The target is an Hpt domain-containing protein from Abyssibacter: MNQQPACDLVALQELLGDASVVQEICRLFLSSSSEARAGMEHHAQTGDDRAFAREAHKLKGICGNVQAIRLRGICEELELSSESLPSRWTRLQPALDRELTLVRGLIKSTVGN

The starting antibody Fv, numbered sequentially along each chain (H: heavy, L: light, target residues unprefixed): VH: QVQLVQSGAEVKKPGSSVKVSCKASGGSVSFFAISWVRQAPGQGLEWMGWISSMYGAINYAQKFQGRVIITADESSNTAYMELNSLKSEDTAVYYCAKAYPVFIPDEDYLLLSPSSIWGQGTMVTVSS VL: DIVLTQTPLSLPVSLGDQASISCRSSQSLLYSNGNNYLHWYLQKPGQSPKLLIYKASNRASGVPDRFSGSGSGTDFTLKISRVEAEDLGVYFCSQTLQPDSVTFGAGTKLELK

Predicted complex (target, then binder):
Amino acid sequence: MNQQPACDLVALQELLGDASVVQEICRLFLSSSSEARAGMEHHAQTGDDRAFAREAHKLKGICGNVQAIRLRGICEELELSSESLPSRWTRLQPALDRELTLVRGLIKSTVGN
Amino acid sequence: QVQLVQSGAEVKKPGSSVKVSCKASGGSVSFFAISWVRQAPGQGLEWMGWISSMYGAINYAQKFQGRVIITADESSNTAYMELNSLKSEDTAVYYCAKAYPVFIPDEDYLLLSPSSIWGQGTMVTVSS
Amino acid sequence: DIVLTQTPLSLPVSLGDQASISCRSSQSLLYSNGNNYLHWYLQKPGQSPKLLIYKASNRASGVPDRFSGSGSGTDFTLKISRVEAEDLGVYFCSQTLQPDSVTFGAGTKLELK
């Protein structure tokens, strides 16, 4: 499907070169992704397009911090698509949740090291 | 391990331009920031600007706004700094350095974390 | 722009001495995440600057534990517990709290008496 990995932890470690910076970024991802995901669910249920887009924007940004390129792309589409909120949420939520689970799993492994 | 290798020394006339390259290996310029810092002979360090392709972000120091252009070419894995309208006080060693832009979700803001990875420096001499 | 004032500008020492270098900021460098965005570099003659301390107190990889950083807000200190010949050079503080206006202190030259 996508040619890029969910998150390449070996490359992330080598790119950053500092375990303390890696741990800071990983902790930020774990806490902020949980909050953003919960916010997106809530706002999709209430139909609040602006609040939904703000949460998608937050998740998109922290995906950049950990170089989760596929997940970032999904978040960008959720944020910026002209498709109605119910329609794009129904279409993209399964991929979002699969990618988010993969990235969180890899990030937890990095923090545990 | 990321390494940054800069282009060689240049001698320039006042009023001309210089373009310094910074080629990365061991990592992609798509995923980290490149910061540019210069040092005039016997002087301290002066930040010029930085670029991050991941976030589409470029920041220039106000002193150089309008004279500096910072770019990155992902296909050659190389960043560039171009300084226009050169004057004798632009004589300096120009460094590129790797940095980590960190997105802060509540502020829609990028903070820059430094690293130990610097290029070797490029001497640019501006003389008549 | 945030102005960083280093003292002293020149610090003559004997090998084995303790050394202390001050950096004072015109504005607080403490960000709401609890981090101070103040960093320390060493530049040896003919070399690129090398990161010693990031975010006030964290040693970069490979930096000996005789180097320590402390301080918060506007006042920061770099200490060297026992100066060695390889520590001679110019020390710079730098702030990255303002990503559009990164600044450096003027430098402190650590040199033999």

All structures and binding effects here are computed rather than measured, so they may be mistaken.

## Candidate 1

The swaps are leucine in place of H:Phe31, which touches Gln67 and Ile69, and aspartate in place of H:Tyr100, which rests on Leu15 and Leu16. This variant is predicted to keep its affinity, so the starting design remains the incumbent. Only the packing against Gln67 and Leu16 survives at these positions, and the contacts don't explain why the losses cost so little.

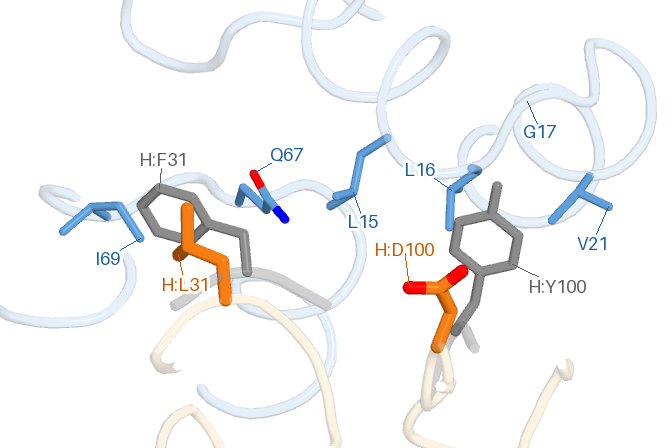
Aspartate at H:100 and leucine at H:31 near Leu15, Leu16, Gln67 and Ile69, with old side chains gray, new ones orange and target residues blue. These views use one predicted model apiece and draw its polar contacts as dashes; the text counts only contacts that most of the models share.

## Candidate 2

Phenylalanine goes in place of H:Tyr55, which lies against Gly64 and hydrogen-bonds to Gly61 and Asn65. Predicted affinity improves, making this the incumbent. The ring now covers Gly61 and Gly64 without those bonds. Glycines leave a flat patch on a helix, where burying a hydroxyl may cost more than its bonds repay.

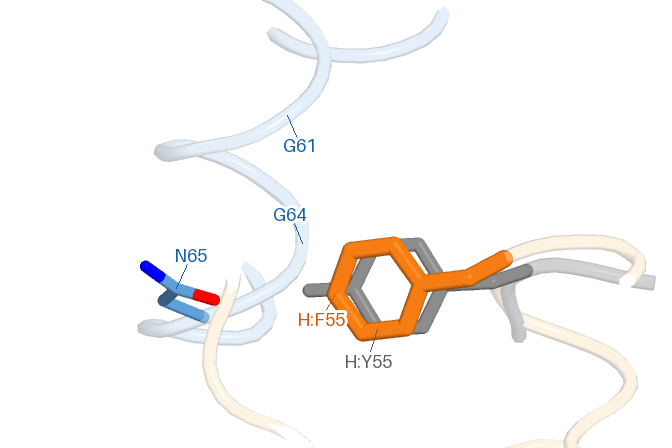
Phenylalanine in place of H:Tyr55, with Gly61, Gly64 and Asn65.

## Candidate 3

Next come isoleucine in place of H:Lys98, which touches Leu15 and bonds to its backbone, and histidine in place of L:Asn33, which bonds to Glu24. The pair is expected to leave the binder about as potent as the incumbent, and is dropped. Isoleucine still touches Leu15, while neither L:His33 nor L:Asn35 bonds to Glu24, suggesting those polar contacts contribute little.

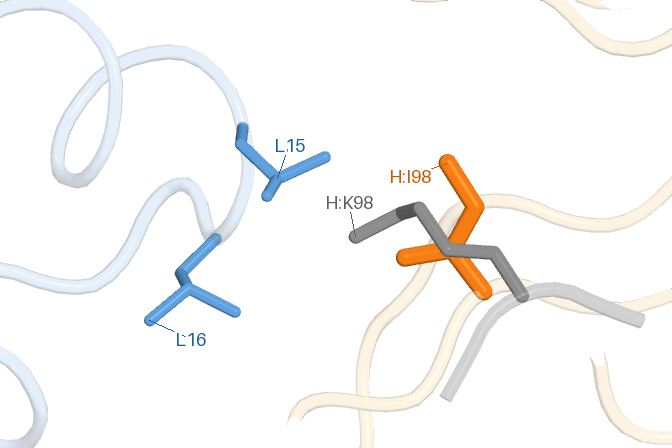
Isoleucine in place of H:Lys98, beside Leu15 and Leu16.

## Candidate 4

Leucine goes in place of H:Phe31, which touches Gln67 and Ile69, and proline in place of H:Ala99, which has no lasting target contact. Predicted binding moves upward, and both swaps carry forward. H:Leu31 bonds to Gln67 through its backbone, and H:Tyr100 shifts from Leu12 to Val21. Proline stays off the target and may stiffen CDR-H3, though neither swap is tested alone.

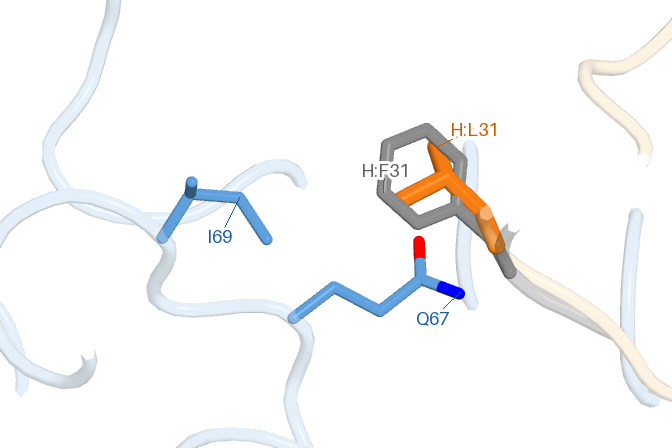
Leucine in place of H:Phe31, near Gln67 and Ile69.

## Candidate 5

This one has lysine in place of H:Leu31, whose backbone bonds to Gln67, and tyrosine in place of H:Phe103, which covers Lys58 and Gly61 and makes a backbone bond to Asn65. The variant keeps its modelled affinity, and the incumbent stays. Those contacts all persist, with lysine also leaning on Gln67, so both positions appear to tolerate these swaps.

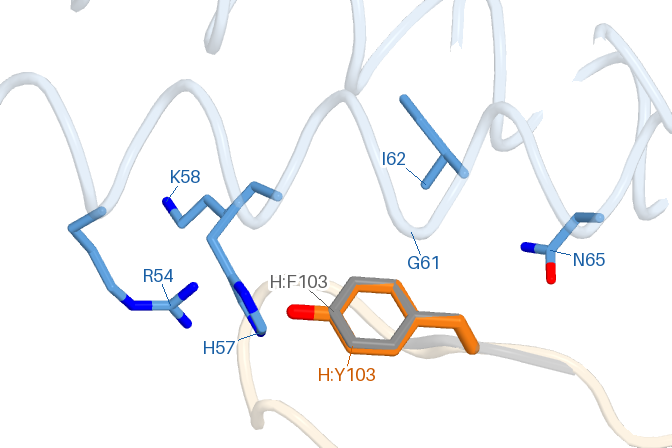
Tyrosine in place of H:Phe103, with Lys58, Gly61 and Asn65.

## Candidate 6

The heavy chain takes leucine in place of H:Phe55 (on Gly61 and Gly64), histidine in place of H:Tyr100 (on Leu16 and Val21) and proline in place of H:Ile104 (grazing Leu28). The light chain takes tryptophan in place of framework residue L:Tyr54 (contacting Asp18, Ser20 and Val21). Predicted affinity declines sharply. No reliable binding arrangement emerges, so contacts cannot single out a cause.

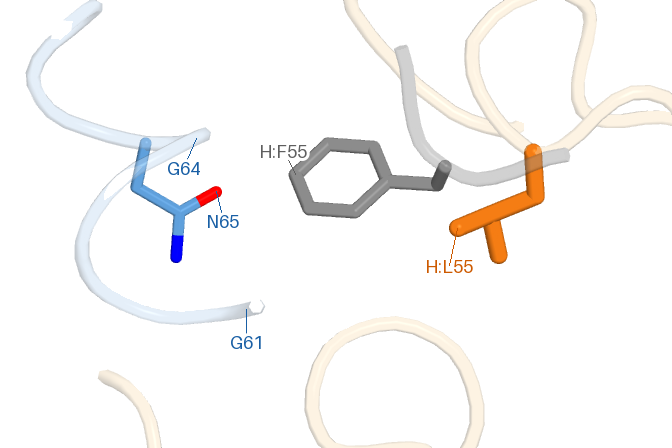
Leucine in place of H:Phe55, with Gly61, Gly64 and Asn65.

## Candidate 7

The only swap is isoleucine in place of H:Phe103, the ring over Lys58 and Gly61. It is predicted to render the binder far less potent than the incumbent. Isoleucine keeps Gly61 and the backbone bond to Asn65 but loses Lys58. A short, branched side chain probably cannot span the glycine patch and the lysine's hydrocarbon stem as a ring does.

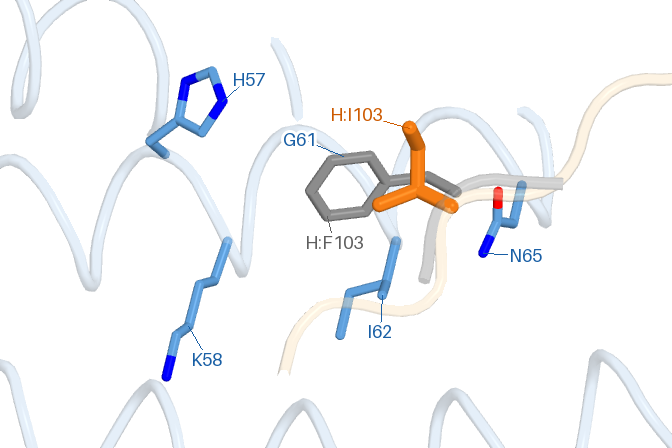
Isoleucine in place of H:Phe103, near Lys58, Gly61 and Asn65.

## Candidate 8

Tyrosine goes in place of H:Phe32, which grazes Leu15, and phenylalanine in place of H:Met54, which lies against Gly64, Ile69 and Arg72. The predicted direction for binding is steeply downward. Yet tyrosine contacts Leu15 and Gln67, and phenylalanine retains methionine's partners. The contacts don't explain the drop, although crowding by the larger side chains is possible.

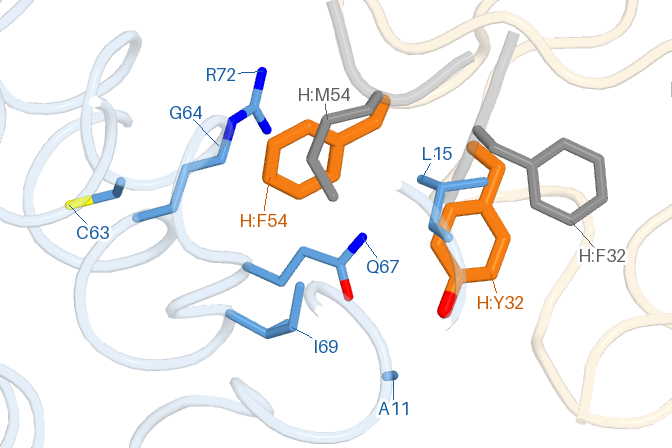
Phenylalanine at H:54 and tyrosine at H:32, among Leu15, Gly64, Gln67, Ile69 and Arg72.

## Candidate 9

Here threonine stands in place of H:Leu31, backbone-bonded to Gln67, and asparagine in place of H:Met54, which touches Gly64, Ile69 and Arg72. The variant loses predicted affinity. Threonine preserves the Gln67 bond, while asparagine bonds to the Gly64 backbone but gives up methionine's packing. A new hydrogen bond may be poor compensation for that nonpolar contact.

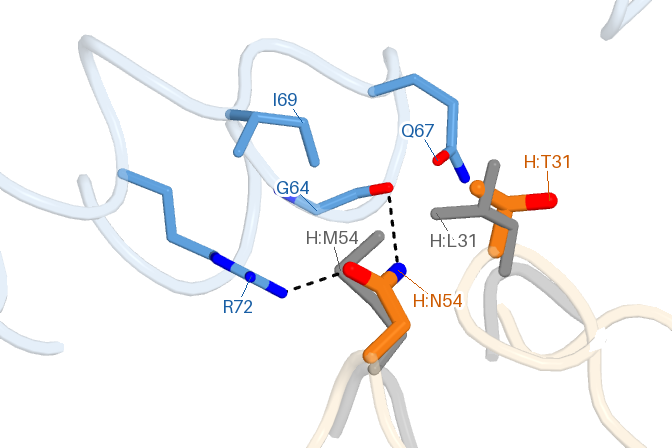
Asparagine at H:54 and threonine at H:31, with Gly64, Gln67, Ile69 and Arg72.

## Candidate 10

Two swaps restore starting residues: phenylalanine in place of H:Leu31 (bonded to Gln67) and tyrosine in place of H:Phe55 (on Gly61 and Gly64). Arginine also goes in place of both H:Tyr109 and H:Ser113, neither in steady contact. Computed affinity declines, even though H:Phe31 regains Ile69, H:Tyr55 bonds to Asn65, and H:Arg113 touches Val21 and forms a salt bridge with Glu24. H:Arg109 finds no partner. Given candidate 2, the restored hydroxyl plausibly contributes to the loss.

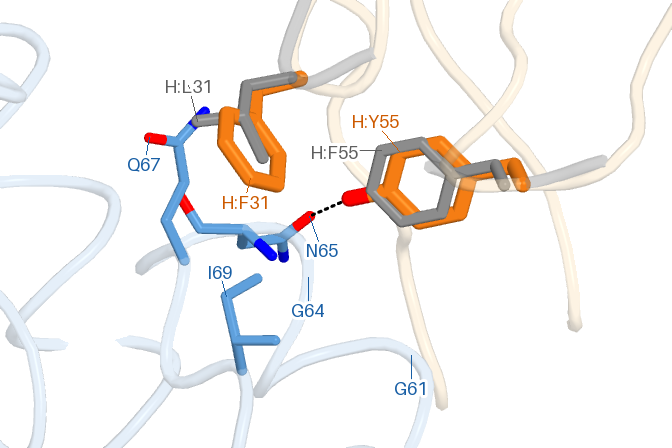
Tyrosine at H:55 and phenylalanine at H:31, near Gly61, Gly64, Asn65, Gln67 and Ile69.

## Candidate 11

Isoleucine goes in place of H:Phe55, on the glycine patch, and tyrosine in place of H:Pro105, nestled against Leu28, Lys58 and Ile62. Together they are expected to make the binder much less potent. The variant has no dependable modelled placement. Losing a flat ring or forcing bulk into proline's niche could each be responsible.

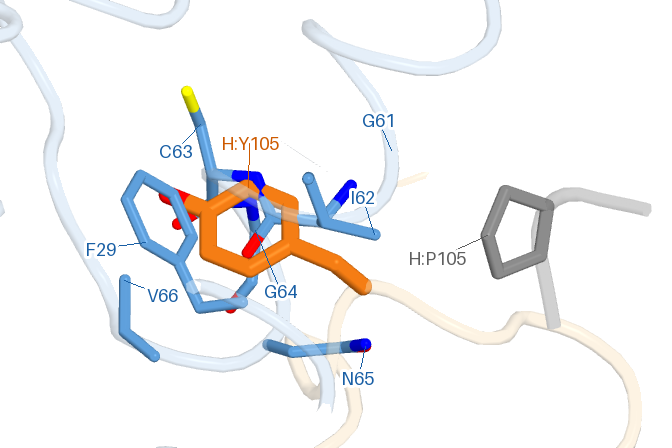
Tyrosine in place of H:Pro105, overlaid on the incumbent's pose near Phe29, Gly61, Ile62 and Asn65.

## Candidate 12

Lysine in place of H:Leu31 (bonded to Gln67) and tyrosine in place of H:Phe103 (on Lys58 and Gly61) return, with aspartate in place of both H:Gly56 and H:Ser116, which lack steady contacts. Predicted binding moves upward, and all four swaps enter the incumbent.

H:Asp56 forms a salt bridge with Arg72, despite the nearby negative charge of Glu76, and H:Met54 stops packing against that arginine. H:Asp116 only brushes Leu15 and Leu16, while H:Tyr100 trades Val21 for Leu15. Lysine and tyrosine behave as in candidate 5, where they are neutral, so the aspartates probably make the difference, perhaps through the salt bridge.

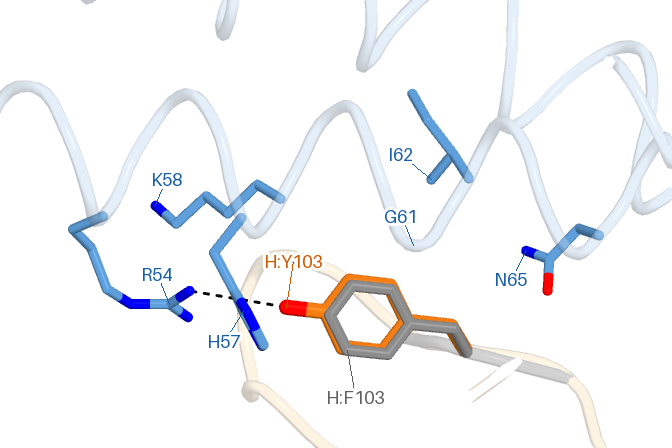
Tyrosine in place of H:Phe103, beside His57, Lys58, Gly61 and Asn65.

## Candidate 13

Valine goes in place of H:Phe32 (on Leu15) and methionine in place of H:Tyr100 (on Leu12, Leu15 and Leu16, and bonded to Asn65). Glutamate goes in place of both H:Met54 (on Gly64 and Ile69) and H:Asp56 (paired with Arg72). This variant loses a great deal of predicted affinity. Valine falls out of contact, H:Met100 loses Leu12 and Asn65, H:Glu54 loses Ile69, and H:Glu56 sits near Glu76 without the salt bridge. Thinner packing and charge repulsion likely add up.

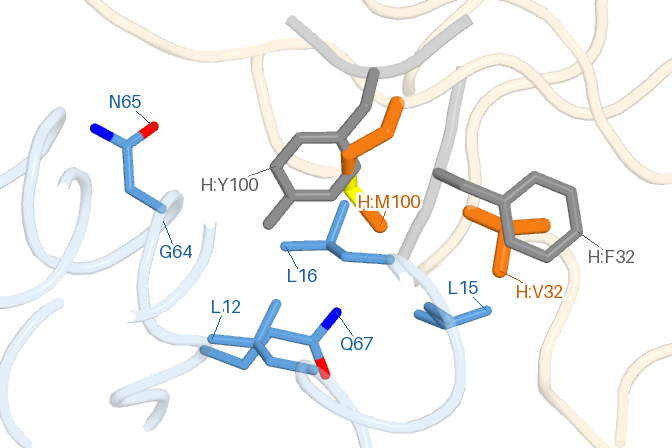
Methionine at H:100 and valine at H:32, with Leu12, Leu15, Leu16 and Asn65.

## Candidate 14

Glycine goes in place of H:Asp108, which hydrogen-bonds to His57. Modelled affinity declines. That bond disappears, and H:Phe55 loses contact with Asn65. The aspartate probably secures this edge of the interface, though glycine may also loosen the loop.

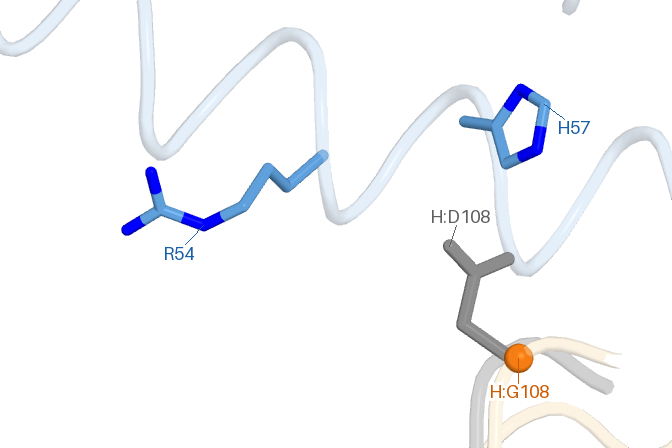
Glycine in place of H:Asp108, near Arg54 and His57.

## Candidate 15

The swaps are glutamate in place of H:Lys98, bonded to the Leu15 backbone, and isoleucine in place of H:Tyr103, over Lys58 and Gly61. They are predicted to leave the binder far less potent. Glutamate, unable to donate lysine's hydrogen bond, only skims Leu15, and isoleucine again misses Lys58. Candidate 7 suggests that losing the ring could suffice, so glutamate's share is unclear.

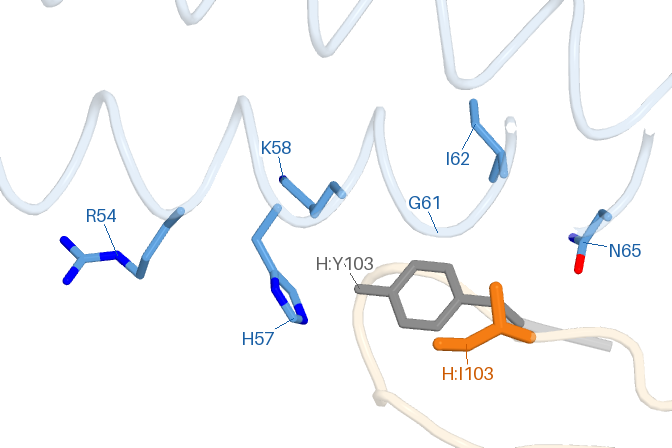
Isoleucine in place of H:Tyr103, with Lys58, Gly61 and Asn65.

## What the predictions favor

Candidate 12 is the best overall, with far better predicted binding than the start: VH: QVQLVQSGAEVKKPGSSVKVSCKASGGSVSKFAISWVRQAPGQGLEWMGWISSMFDAINYAQKFQGRVIITADESSNTAYMELNSLKSEDTAVYYCAKPYPVYIPDEDYLLLSPSDIWGQGTMVTVSS VL: DIVLTQTPLSLPVSLGDQASISCRSSQSLLYSNGNNYLHWYLQKPGQSPKLLIYKASNRASGVPDRFSGSGSGTDFTLKISRVEAEDLGVYFCSQTLQPDSVTFGAGTKLELK

It carries H:Lys31, H:Phe55, H:Asp56, H:Pro99, H:Tyr103 and H:Asp116.

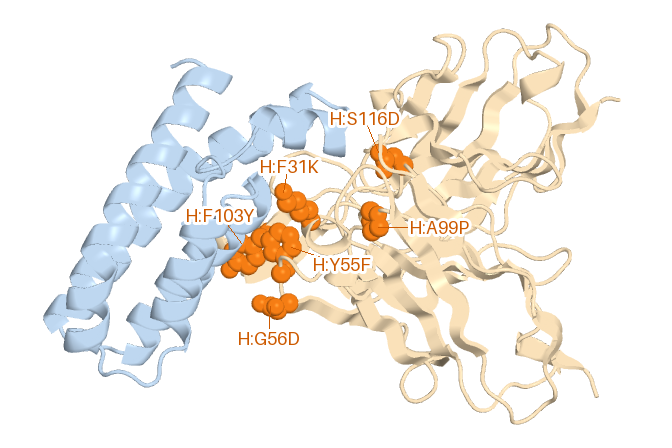
The final complex, with the target pale blue, the binder pale orange and side chains changed from the start as orange spheres.

The predictions favor flat rings over the target's helical glycines: phenylalanine rather than tyrosine at H:55, and either ring at H:103, reaching Lys58. They also favor aspartate at H:108 for His57.

With less certainty, because the swaps come in groups, they favor flexible, nonpolar methionine at H:54 against Ile69, aspartate at H:56 for Arg72, compact proline at H:105, and H:Phe32 and H:Tyr100 on the leucine patch around Leu15. H:31 accepts several side chains, probably because its bond to Gln67 uses the backbone.

The main things to avoid are isoleucine at H:103 and glycine at H:108. Aliphatic residues at H:55, polar or aromatic ones at H:54 and bulk at H:105 are also suspect, and extra contacts alone do not ensure better predicted binding.